# Reading a nanobody interface, swap by swap

The target is a YbaB/EbfC family DNA-binding protein from Amycolatopsis. Its binding site is largely helical, mixing charged side chains with hydrophobic patches, and extends onto a strand and nearby loops.

Target sequence: MSYQDELYHLAREIDATVAAVEQAATGAARNRVTWMLPGELGSVTVTGAGELVDVSVDVAAMKDYSTASLSRQLLLGIQRAEETAARRFETAIAAVRDEERLV

Starting nanobody (VHH): QVQLVESGGGLVQSGDSLRLSCTASGRTFSDLFMGWYRQAPGKRRELVADISISGTIYYADSVKGRFTISRDNTKDTVYLQMNSLKPEDTAVYYCNAQDADDGEDYWGKGTQVTVSS

In silico complex, binder last:
Amino acid sequence: MSYQDELYHLAREIDATVAAVEQAATGAARNRVTWMLPGELGSVTVTGAGELVDVSVDVAAMKDYSTASLSRQLLLGIQRAEETAARRFETAIAAVRDEERLV
Amino acid sequence: QVQLVESGGGLVQSGDSLRLSCTASGRTFSDLFMGWYRQAPGKRRELVADISISGTIYYADSVKGRFTISRDNTKDTVYLQMNSLKPEDTAVYYCNAQDADDGEDYWGKGTQVTVSS
């Protein structure tokens, strides 16, 4: 196999890996995760890219908490969901990279 | 299933310090969002402090500058260092955890803190 043939095969493998990572990233970014608000106040839904899609609040549960606490719990819930989605996204991308290397 | 055990509560004088501890078991501790809540008699529960899985910290305005939350992932423990205690800090303090893997919320049984004037 010539040196030019080896470079051609390497370039094709790089292109396939980039395409696989881009496809996995697109798929992961479109998934939705629903997450419990701290204090069982309801839920938030984010995309795999961490974009906020929905917030649903249980009005009955809100009565257990002070108004100042509720504001922070809602903010924390959104931040926790975004942090978790980012972590899951990175794990999914790492798994694709490892699989492509083995092939 | 996460199990949370608080300790370190007690009766102290205004201006004193206390350190609360909460030890978690049943899950990987580094995957737990951890927090402290409190509830005084006749009042609603409130968030006091929170620490995320990445170490991002939040405090209630009423305790900012006096309380410090920290975590030790080698001991599976979250701490609340409470300095310059006031009678208004008198409450049952609850440890809270949310597992990043299942999103479930877990609570300890609480530890009493009483601050006399």

All structures and changes in binding described here are computed, not measured. Residues are numbered sequentially along each chain, without an antibody scheme. Each mutant is built on the running best, initially the starting nanobody, and is carried forward only if it improves on it.

## 1. Gln98→His

Gln98→His, in CDR3, is predicted to be strongly deleterious. Glutamine lies against target Trp35 and Arg80, hydrogen-bonding to that arginine and to the backbone of target Met36. Histidine keeps only the tryptophan contact. Its rigid ring probably cannot place donors and acceptors where the flexible amide does.

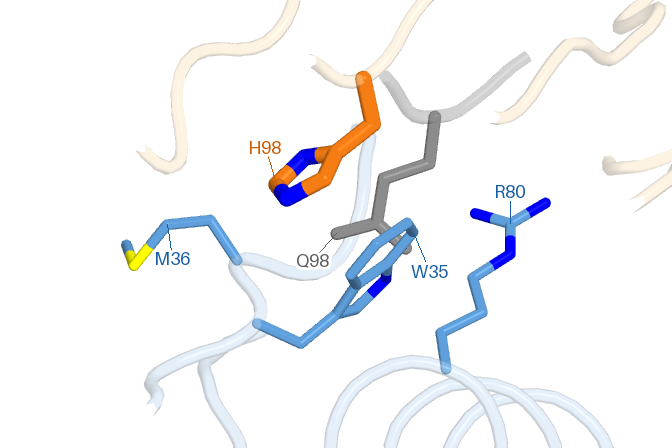
Gln98→His, with the old side chain in gray, the new one in orange, and target Trp35, Met36 and Arg80 in blue. Throughout, dashed lines are the polar contacts of just the one model drawn; the text follows the consensus of the predictions, so the two can differ.

## 2. Phe33→Leu and Asp99→Ala

With Phe33→Leu in CDR1 and Asp99→Ala in CDR3, predicted binding is much weaker. Phe33 rests on target Arg80 and Glu83, while Asp99 only grazes target Trp35. Losing the aromatic face is a plausible cause, but the mutant cannot be placed reliably and the swaps are not separated.

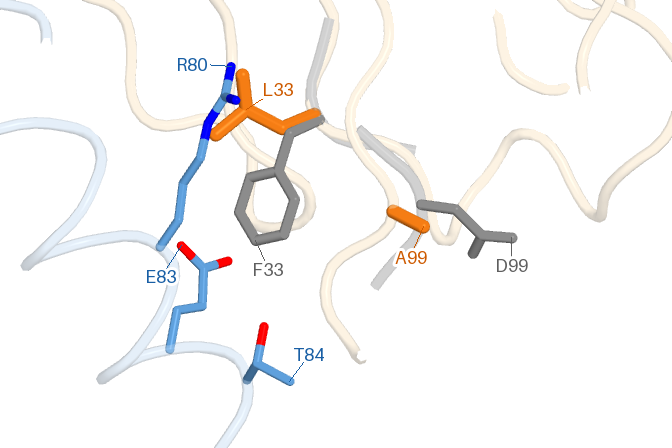
Phe33→Leu and Asp99→Ala, overlaid on the earlier design's pose, with target Arg80, Glu83 and Thr84.

## 3. Ser54→Asn and Ala100→Phe

Ser54→Asn in CDR2 and Ala100→Phe in CDR3 are together predicted to be neutral. Asparagine keeps a side-chain hydrogen bond to target Glu83 but loses the backbone one. Phenylalanine preserves the backbone bond to target Arg88 and adds packing against target Thr84, Arg87 and Arg88. Gains and losses may cancel, and neither swap is kept.

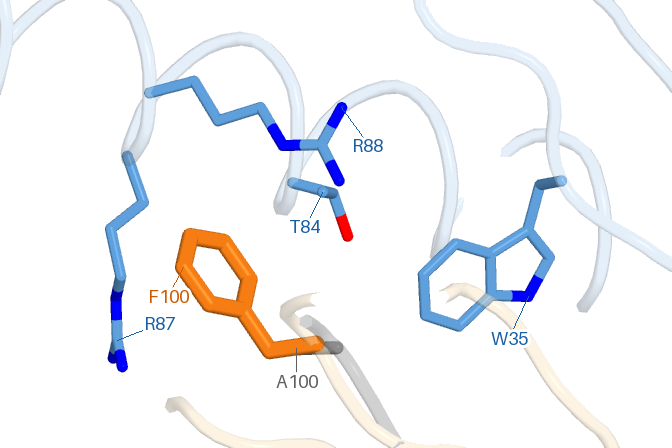
Ala100→Phe beside target Trp35, Thr84, Arg87 and Arg88.

## 4. Asp50→Asn and Tyr58→Phe

After the CDR2 swaps Asp50→Asn and Tyr58→Phe, the modelled interface deteriorates sharply. Asparagine still touches target Leu76 but, being uncharged, loses the salt bridge to target Arg80. Phenylalanine lacks the hydroxyl that bonds to target Gln79, and the ring moves from target Leu76 and Gln79 to Arg72 and Leu75. Both swaps preserve shape while removing a polar interaction, so either could be responsible.

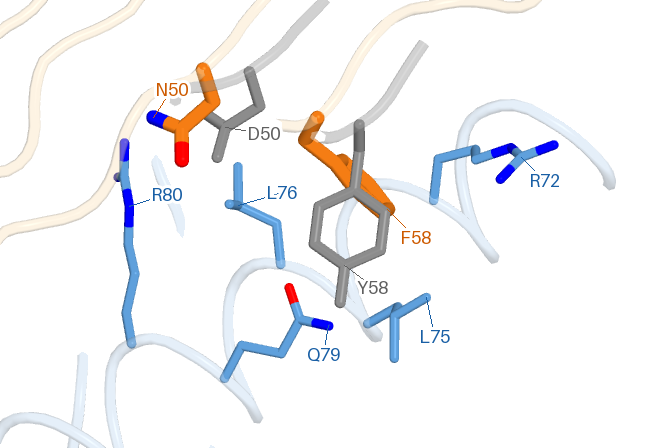
Asp50→Asn and Tyr58→Phe with target Arg72, Leu75, Leu76, Gln79 and Arg80.

## 5. Ser52→Tyr and Tyr59→Gln

Pairing Ser52→Tyr with Tyr59→Gln in CDR2 is predicted to be highly damaging. The bulky Tyr52 gives up serine's hydrogen bond to target Glu83, reaching instead to target Leu76 and Gln79 and bonding to the latter. Binder position 59 loses its backbone bond to target Arg72. The new contacts apparently do not compensate.

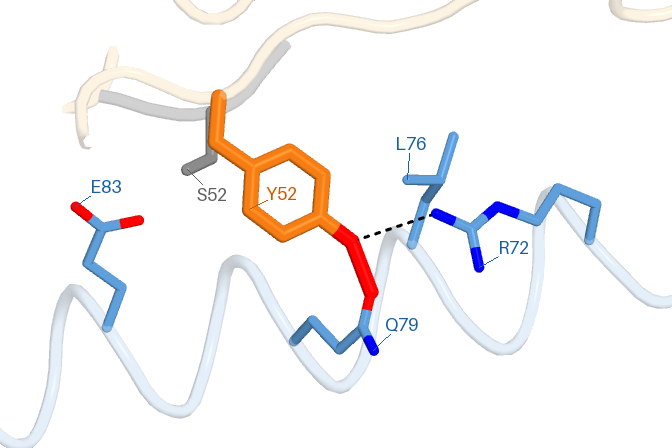
Ser52→Tyr among target Arg72, Leu76, Gln79 and Glu83.

## 6. Asp31→Gly and Ser52→Gly

For Asp31→Gly in CDR1 with Ser52→Gly in CDR2, predicted affinity is lower. Removing these side chains costs Asp31's salt bridge to target Arg87 and Ser52's hydrogen bond to target Glu83. Glycine may also loosen the loops, making them costlier to order on binding.

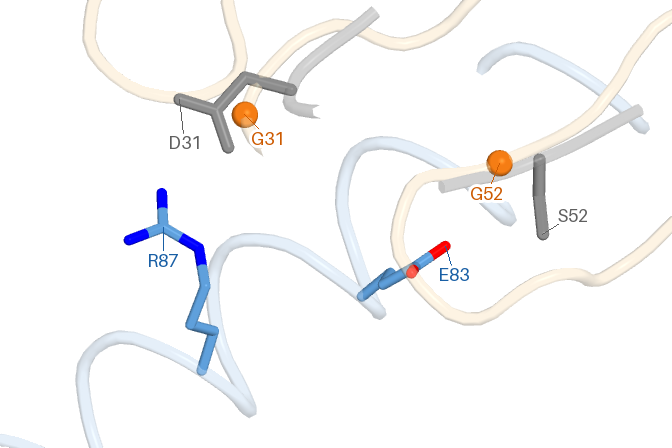
Asp31→Gly and Ser52→Gly with target Glu83 and Arg87.

## 7. Ile53→Thr

Ile53→Thr, in CDR2, is predicted to be deleterious. Isoleucine leans on target Glu83 and Arg87, whereas threonine trades that packing for a hydrogen bond to the glutamate. Some framework contacts with target Tyr65 and Ser66 also disappear. Charged side chains have nonpolar stems, and covering them may be worth more here than an added polar bond.

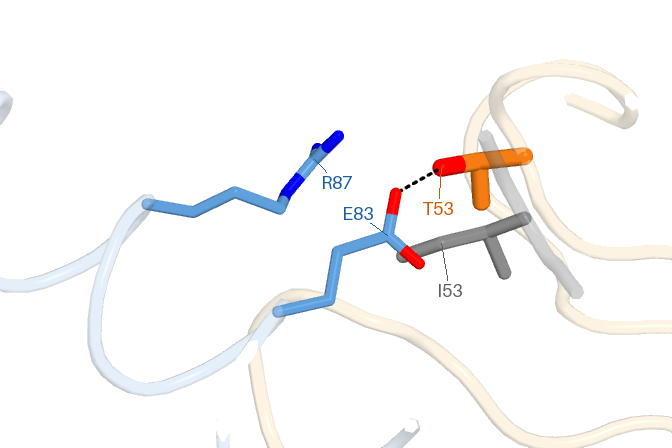
Ile53→Thr next to target Glu83 and Arg87.

## 8. Met34→Tyr and Gln98→Glu

Combining Met34→Tyr in CDR1 with Gln98→Glu in CDR3 makes predicted binding far weaker. Met34 only skims target Arg80, while Gln98 bonds to it and to the backbone of target Met36. No trustworthy pose emerges for the mutant. Glutamate might seem suited to a nearby arginine, but it cannot donate a hydrogen bond as glutamine does, which is one possible explanation.

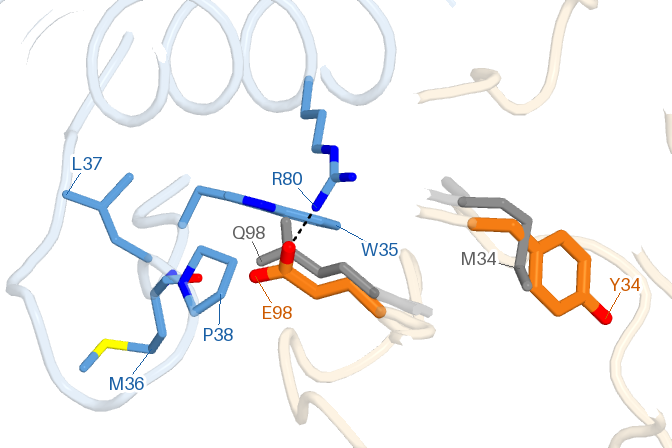
Met34→Tyr and Gln98→Glu with target Trp35, Met36, Leu37, Pro38 and Arg80.

## 9. Tyr58→Gln and Asp102→Tyr

With Tyr58→Gln in CDR2 and Asp102→Tyr in CDR3, the modelled interface deteriorates. Gln58 still hydrogen-bonds to target Gln79, but the ring's packing on target Leu76 and Gln79 gives way to contact with target Leu75. Asp102 has no steady partner, and its replacement merely brushes target Trp35 and Arg88. A well-seated ring seems to have been traded for a peripheral one.

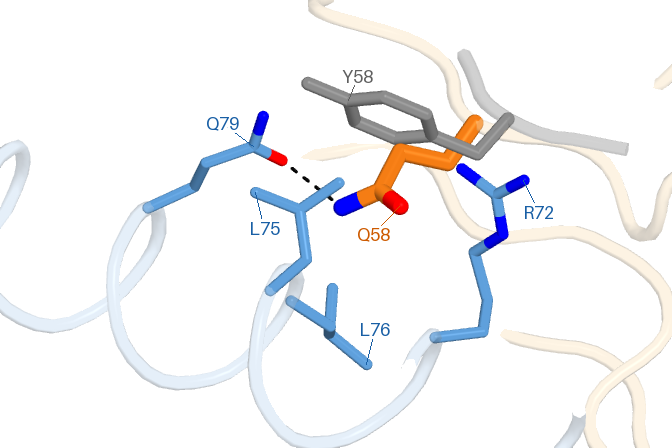
Tyr58→Gln beside target Arg72, Leu75, Leu76 and Gln79.

## 10. Met34→Phe and Asp50→Leu

Met34→Phe in CDR1 plus Asp50→Leu in CDR2 is predicted to be severely damaging. The mutant's placement is too uncertain to read contacts from. Met34 hardly engages the target, whereas Asp50 forms a salt bridge to target Arg80 that leucine cannot make. The lost charge is a reasonable suspect, though Phe34 may contribute.

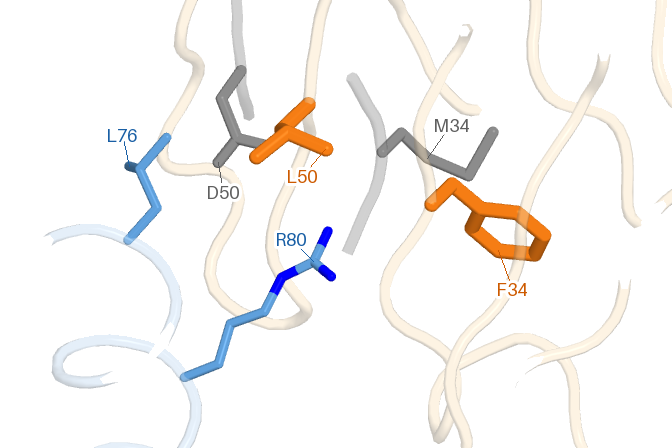
Met34→Phe and Asp50→Leu with target Leu76 and Arg80.

## 11. Ile53→Lys and Gly103→Ile

Ile53→Lys in CDR2 and Gly103→Ile in CDR3 leave predicted affinity much lower. Without a dependable pose, the reasons are conjecture. Lysine would bring positive charge near target Arg87, where Ile53 rests, and a branched side chain replacing Gly103 could crowd target Trp35 and Met36 or strain its own loop.

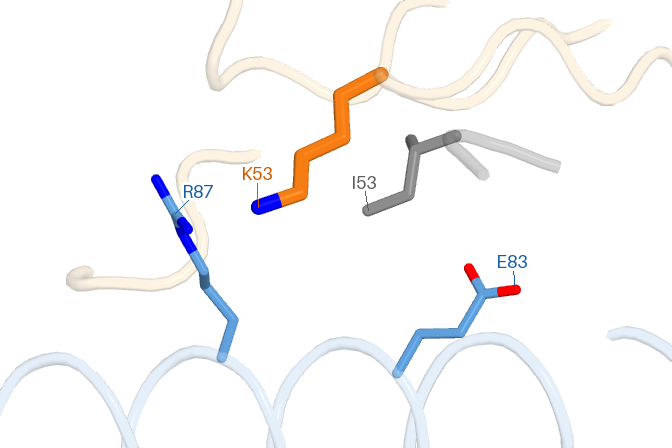
Ile53→Lys with target Glu83 and Arg87.

## 12. Ser52→Asp and Ile53→Val

The adjacent CDR2 swaps Ser52→Asp and Ile53→Val weaken predicted binding. Aspartate puts a negative charge beside target Glu83, replacing a hydrogen bond with likely repulsion. The shorter valine scarcely reaches that glutamate and loses target Arg87. Binder Ser54 also drops a hydrogen bond to target Glu83, suggesting that this stretch of loop fits less well.

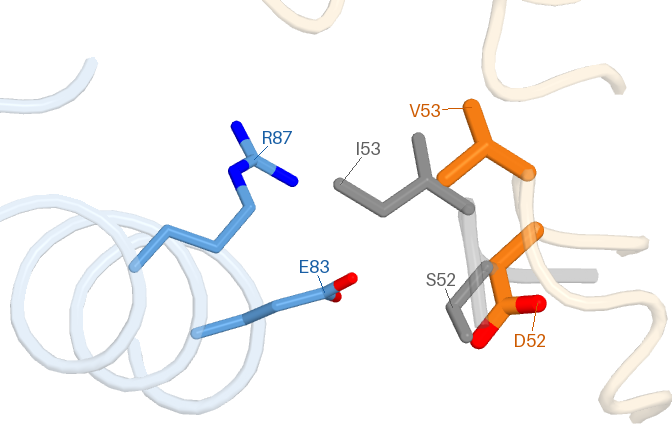
Ser52→Asp and Ile53→Val near target Glu83 and Arg87.

## 13. Ser52→Thr

On its own, Ser52→Thr is predicted to be deleterious. Threonine retains the hydrogen bond to target Glu83 and adds packing there, while binder Gln98 stops packing against target Arg80. The local contacts do not explain the result, although the extra methyl group may shift how the nanobody sits.

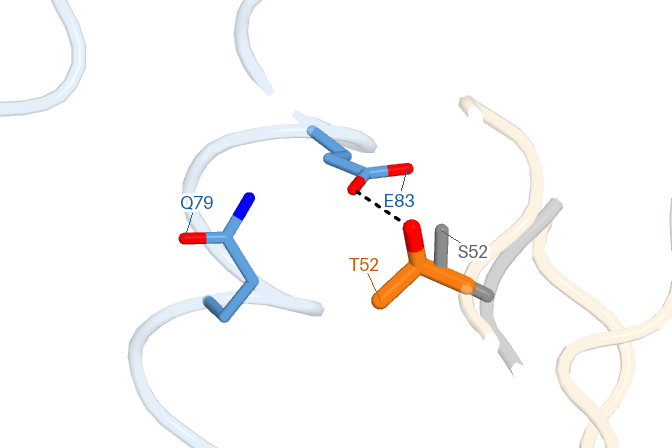
Ser52→Thr with target Gln79 and Glu83.

## 14. Met34→Tyr

On its own, Met34→Tyr is predicted to be beneficial, and this mutant becomes the running best. Like methionine, tyrosine makes only glancing contact with target Arg80. Elsewhere, binder Asn96 gains a hydrogen bond to that arginine and binder Asp31 settles against target Arg87, while packing on target Lys63 and a bond to target Gly39 are lost.

The benefit therefore looks indirect, perhaps arising from how tyrosine supports neighbouring loops. It also points to Gln98→Glu as the likely liability in mutant 8.

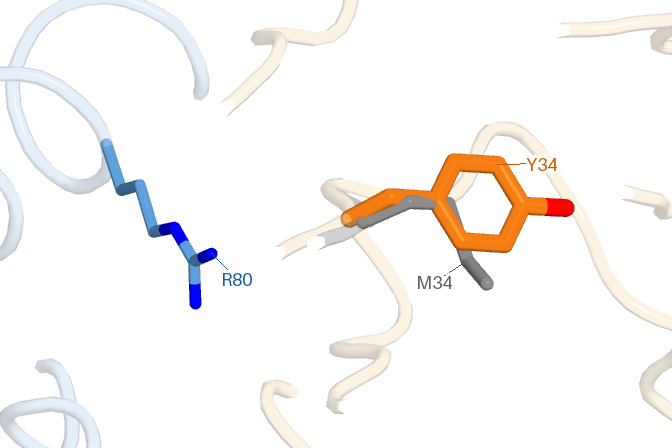
Met34→Tyr near target Arg80.

## 15. Ser52→Lys

Adding Ser52→Lys to the running best makes predicted binding much weaker. Lysine could in principle pair with target Glu83, but it extends to target Gln79 instead. Hydrogen bonds from binder Ser52 and Ser54 to the glutamate disappear, as does binder Asn96's bond to target Arg80. Side-chain size seems to matter more here than complementary charge.

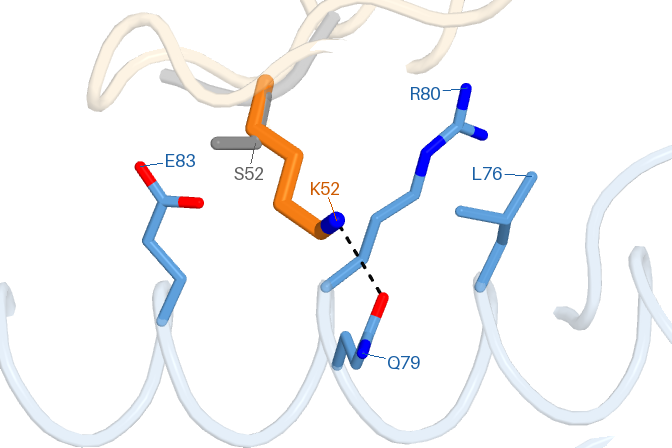
Ser52→Lys among target Leu76, Gln79, Arg80 and Glu83.

## 16. Phe33→Tyr and Tyr58→Trp

With Phe33→Tyr in CDR1 and Tyr58→Trp in CDR2, the modelled interface improves, and both join Tyr34 in the running best. Tyr33 keeps a ring against target Arg80 and adds a hydrogen bond to target Glu83. Trp58 lies on target Arg72, as Tyr58 does by this stage, but offers the cation a broader aromatic face.

Binder Asp50 gains a salt bridge to target Arg72, and binder Asp105 recovers its bond to target Gly39. Target Arg87 exchanges its contacts with binder Asp31 for a bond to the backbone of binder Ala100. The credit belongs to the pair of swaps, since neither is isolated.

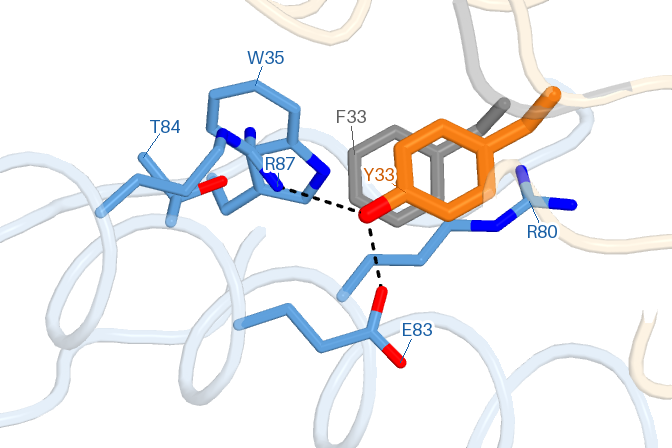
Phe33→Tyr with target Trp35, Arg80, Glu83, Thr84 and Arg87.

## 17. Tyr33→Asp and Asp50→Gln

Together, Tyr33→Asp and Asp50→Gln are predicted to be strongly deleterious. Asp33 loses the ring's packing on target Arg80 and its bond to target Glu83. Gln50 forfeits the salt bridge to target Arg72 and only grazes target Leu76. A new salt bridge from binder Asp101 to target Arg87 appears insufficient to offset this.

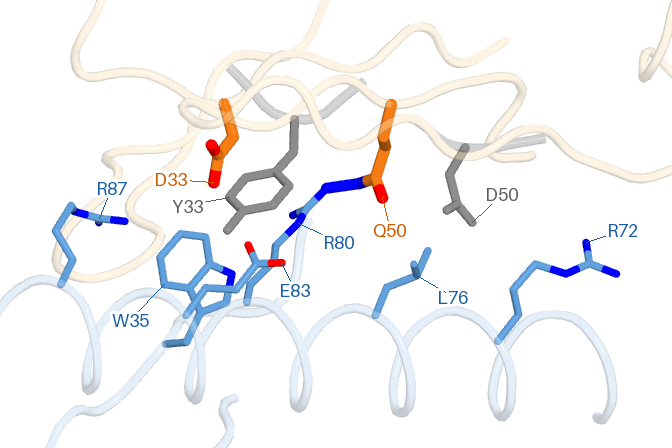
Tyr33→Asp and Asp50→Gln with target Trp35, Arg72, Leu76, Arg80, Glu83 and Arg87.

## 18. Trp58→Tyr and Asp99→Ser

When Trp58→Tyr accompanies Asp99→Ser, predicted affinity is lower. Either ring rests on target Arg72, and binder position 99 stays at the fringe of target Trp35. Binder Asp50, however, switches its salt bridge from target Arg72 back to target Arg80. Tryptophan may favor the arrangement around the former, but an effect of Ser99 cannot be excluded.

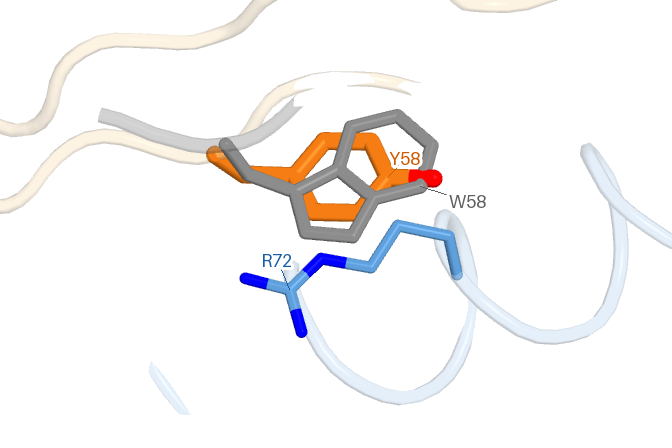
Trp58→Tyr beside target Arg72.

## 19. Tyr33→Asp

Tyr33→Asp alone is predicted to be highly damaging, so it can produce a large loss without the second swap of mutant 17. No reliable pose is found. Presumably, removing the ring from target Arg80 and bringing negative charge near target Glu83 outweighs any attraction to the arginine.

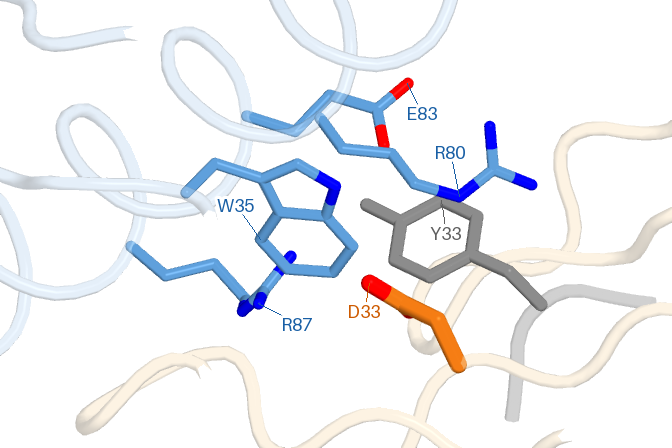
Tyr33→Asp with target Trp35, Arg80, Glu83 and Arg87.

## The resulting design

The overall best is mutant 16, carrying Phe33→Tyr, Met34→Tyr and Tyr58→Trp. Its predicted binding is far stronger than the starting nanobody's, and its interface is modelled with confidence.

Final sequence: QVQLVESGGGLVQSGDSLRLSCTASGRTFSDLYYGWYRQAPGKRRELVADISISGTIWYADSVKGRFTISRDNTKDTVYLQMNSLKPEDTAVYYCNAQDADDGEDYWGKGTQVTVSS

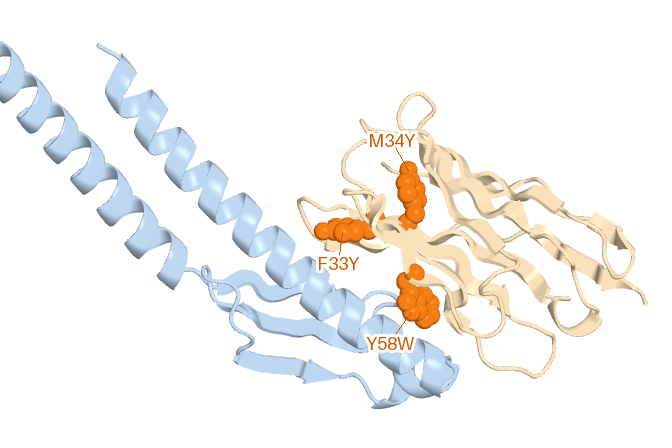
The final complex, with the target in pale blue, the binder in pale orange, and side chains that differ from the start as orange spheres.

## What this target wants from a binder

The predictions favor aromatic faces against the target's arginines, supported by well-placed polar groups. Binder Tyr33 covers target Arg80 while bonding to target Glu83, and binder Trp58 and the acidic Asp50 share target Arg72. Tyrosine is also favored at binder position 34, apparently in a supporting role.

In CDR3, the models prefer Gln98, whose neutral amide links target Trp35, Met36 and Arg80. Binder framework residues Tyr37, Arg44, Arg45 and Leu47 hold the target stretch from Lys63 to Gln73 through packing and backbone hydrogen bonds, though no swap tests them. In CDR2, the small Ser52 and hydrophobic Ile53 fare better than every mutant replacing them, even though neither is among the final model's main contacts.

The predictions argue against aspartate at binder position 33, histidine or probably glutamate at 98, extra bulk at 52 and threonine at 53. Removing the acid at 50 or the ring at 58 also looks unfavorable, on the evidence of paired swaps only. On this charged surface, an added opposite charge or hydrogen bond seems to be no substitute for a side chain that fits.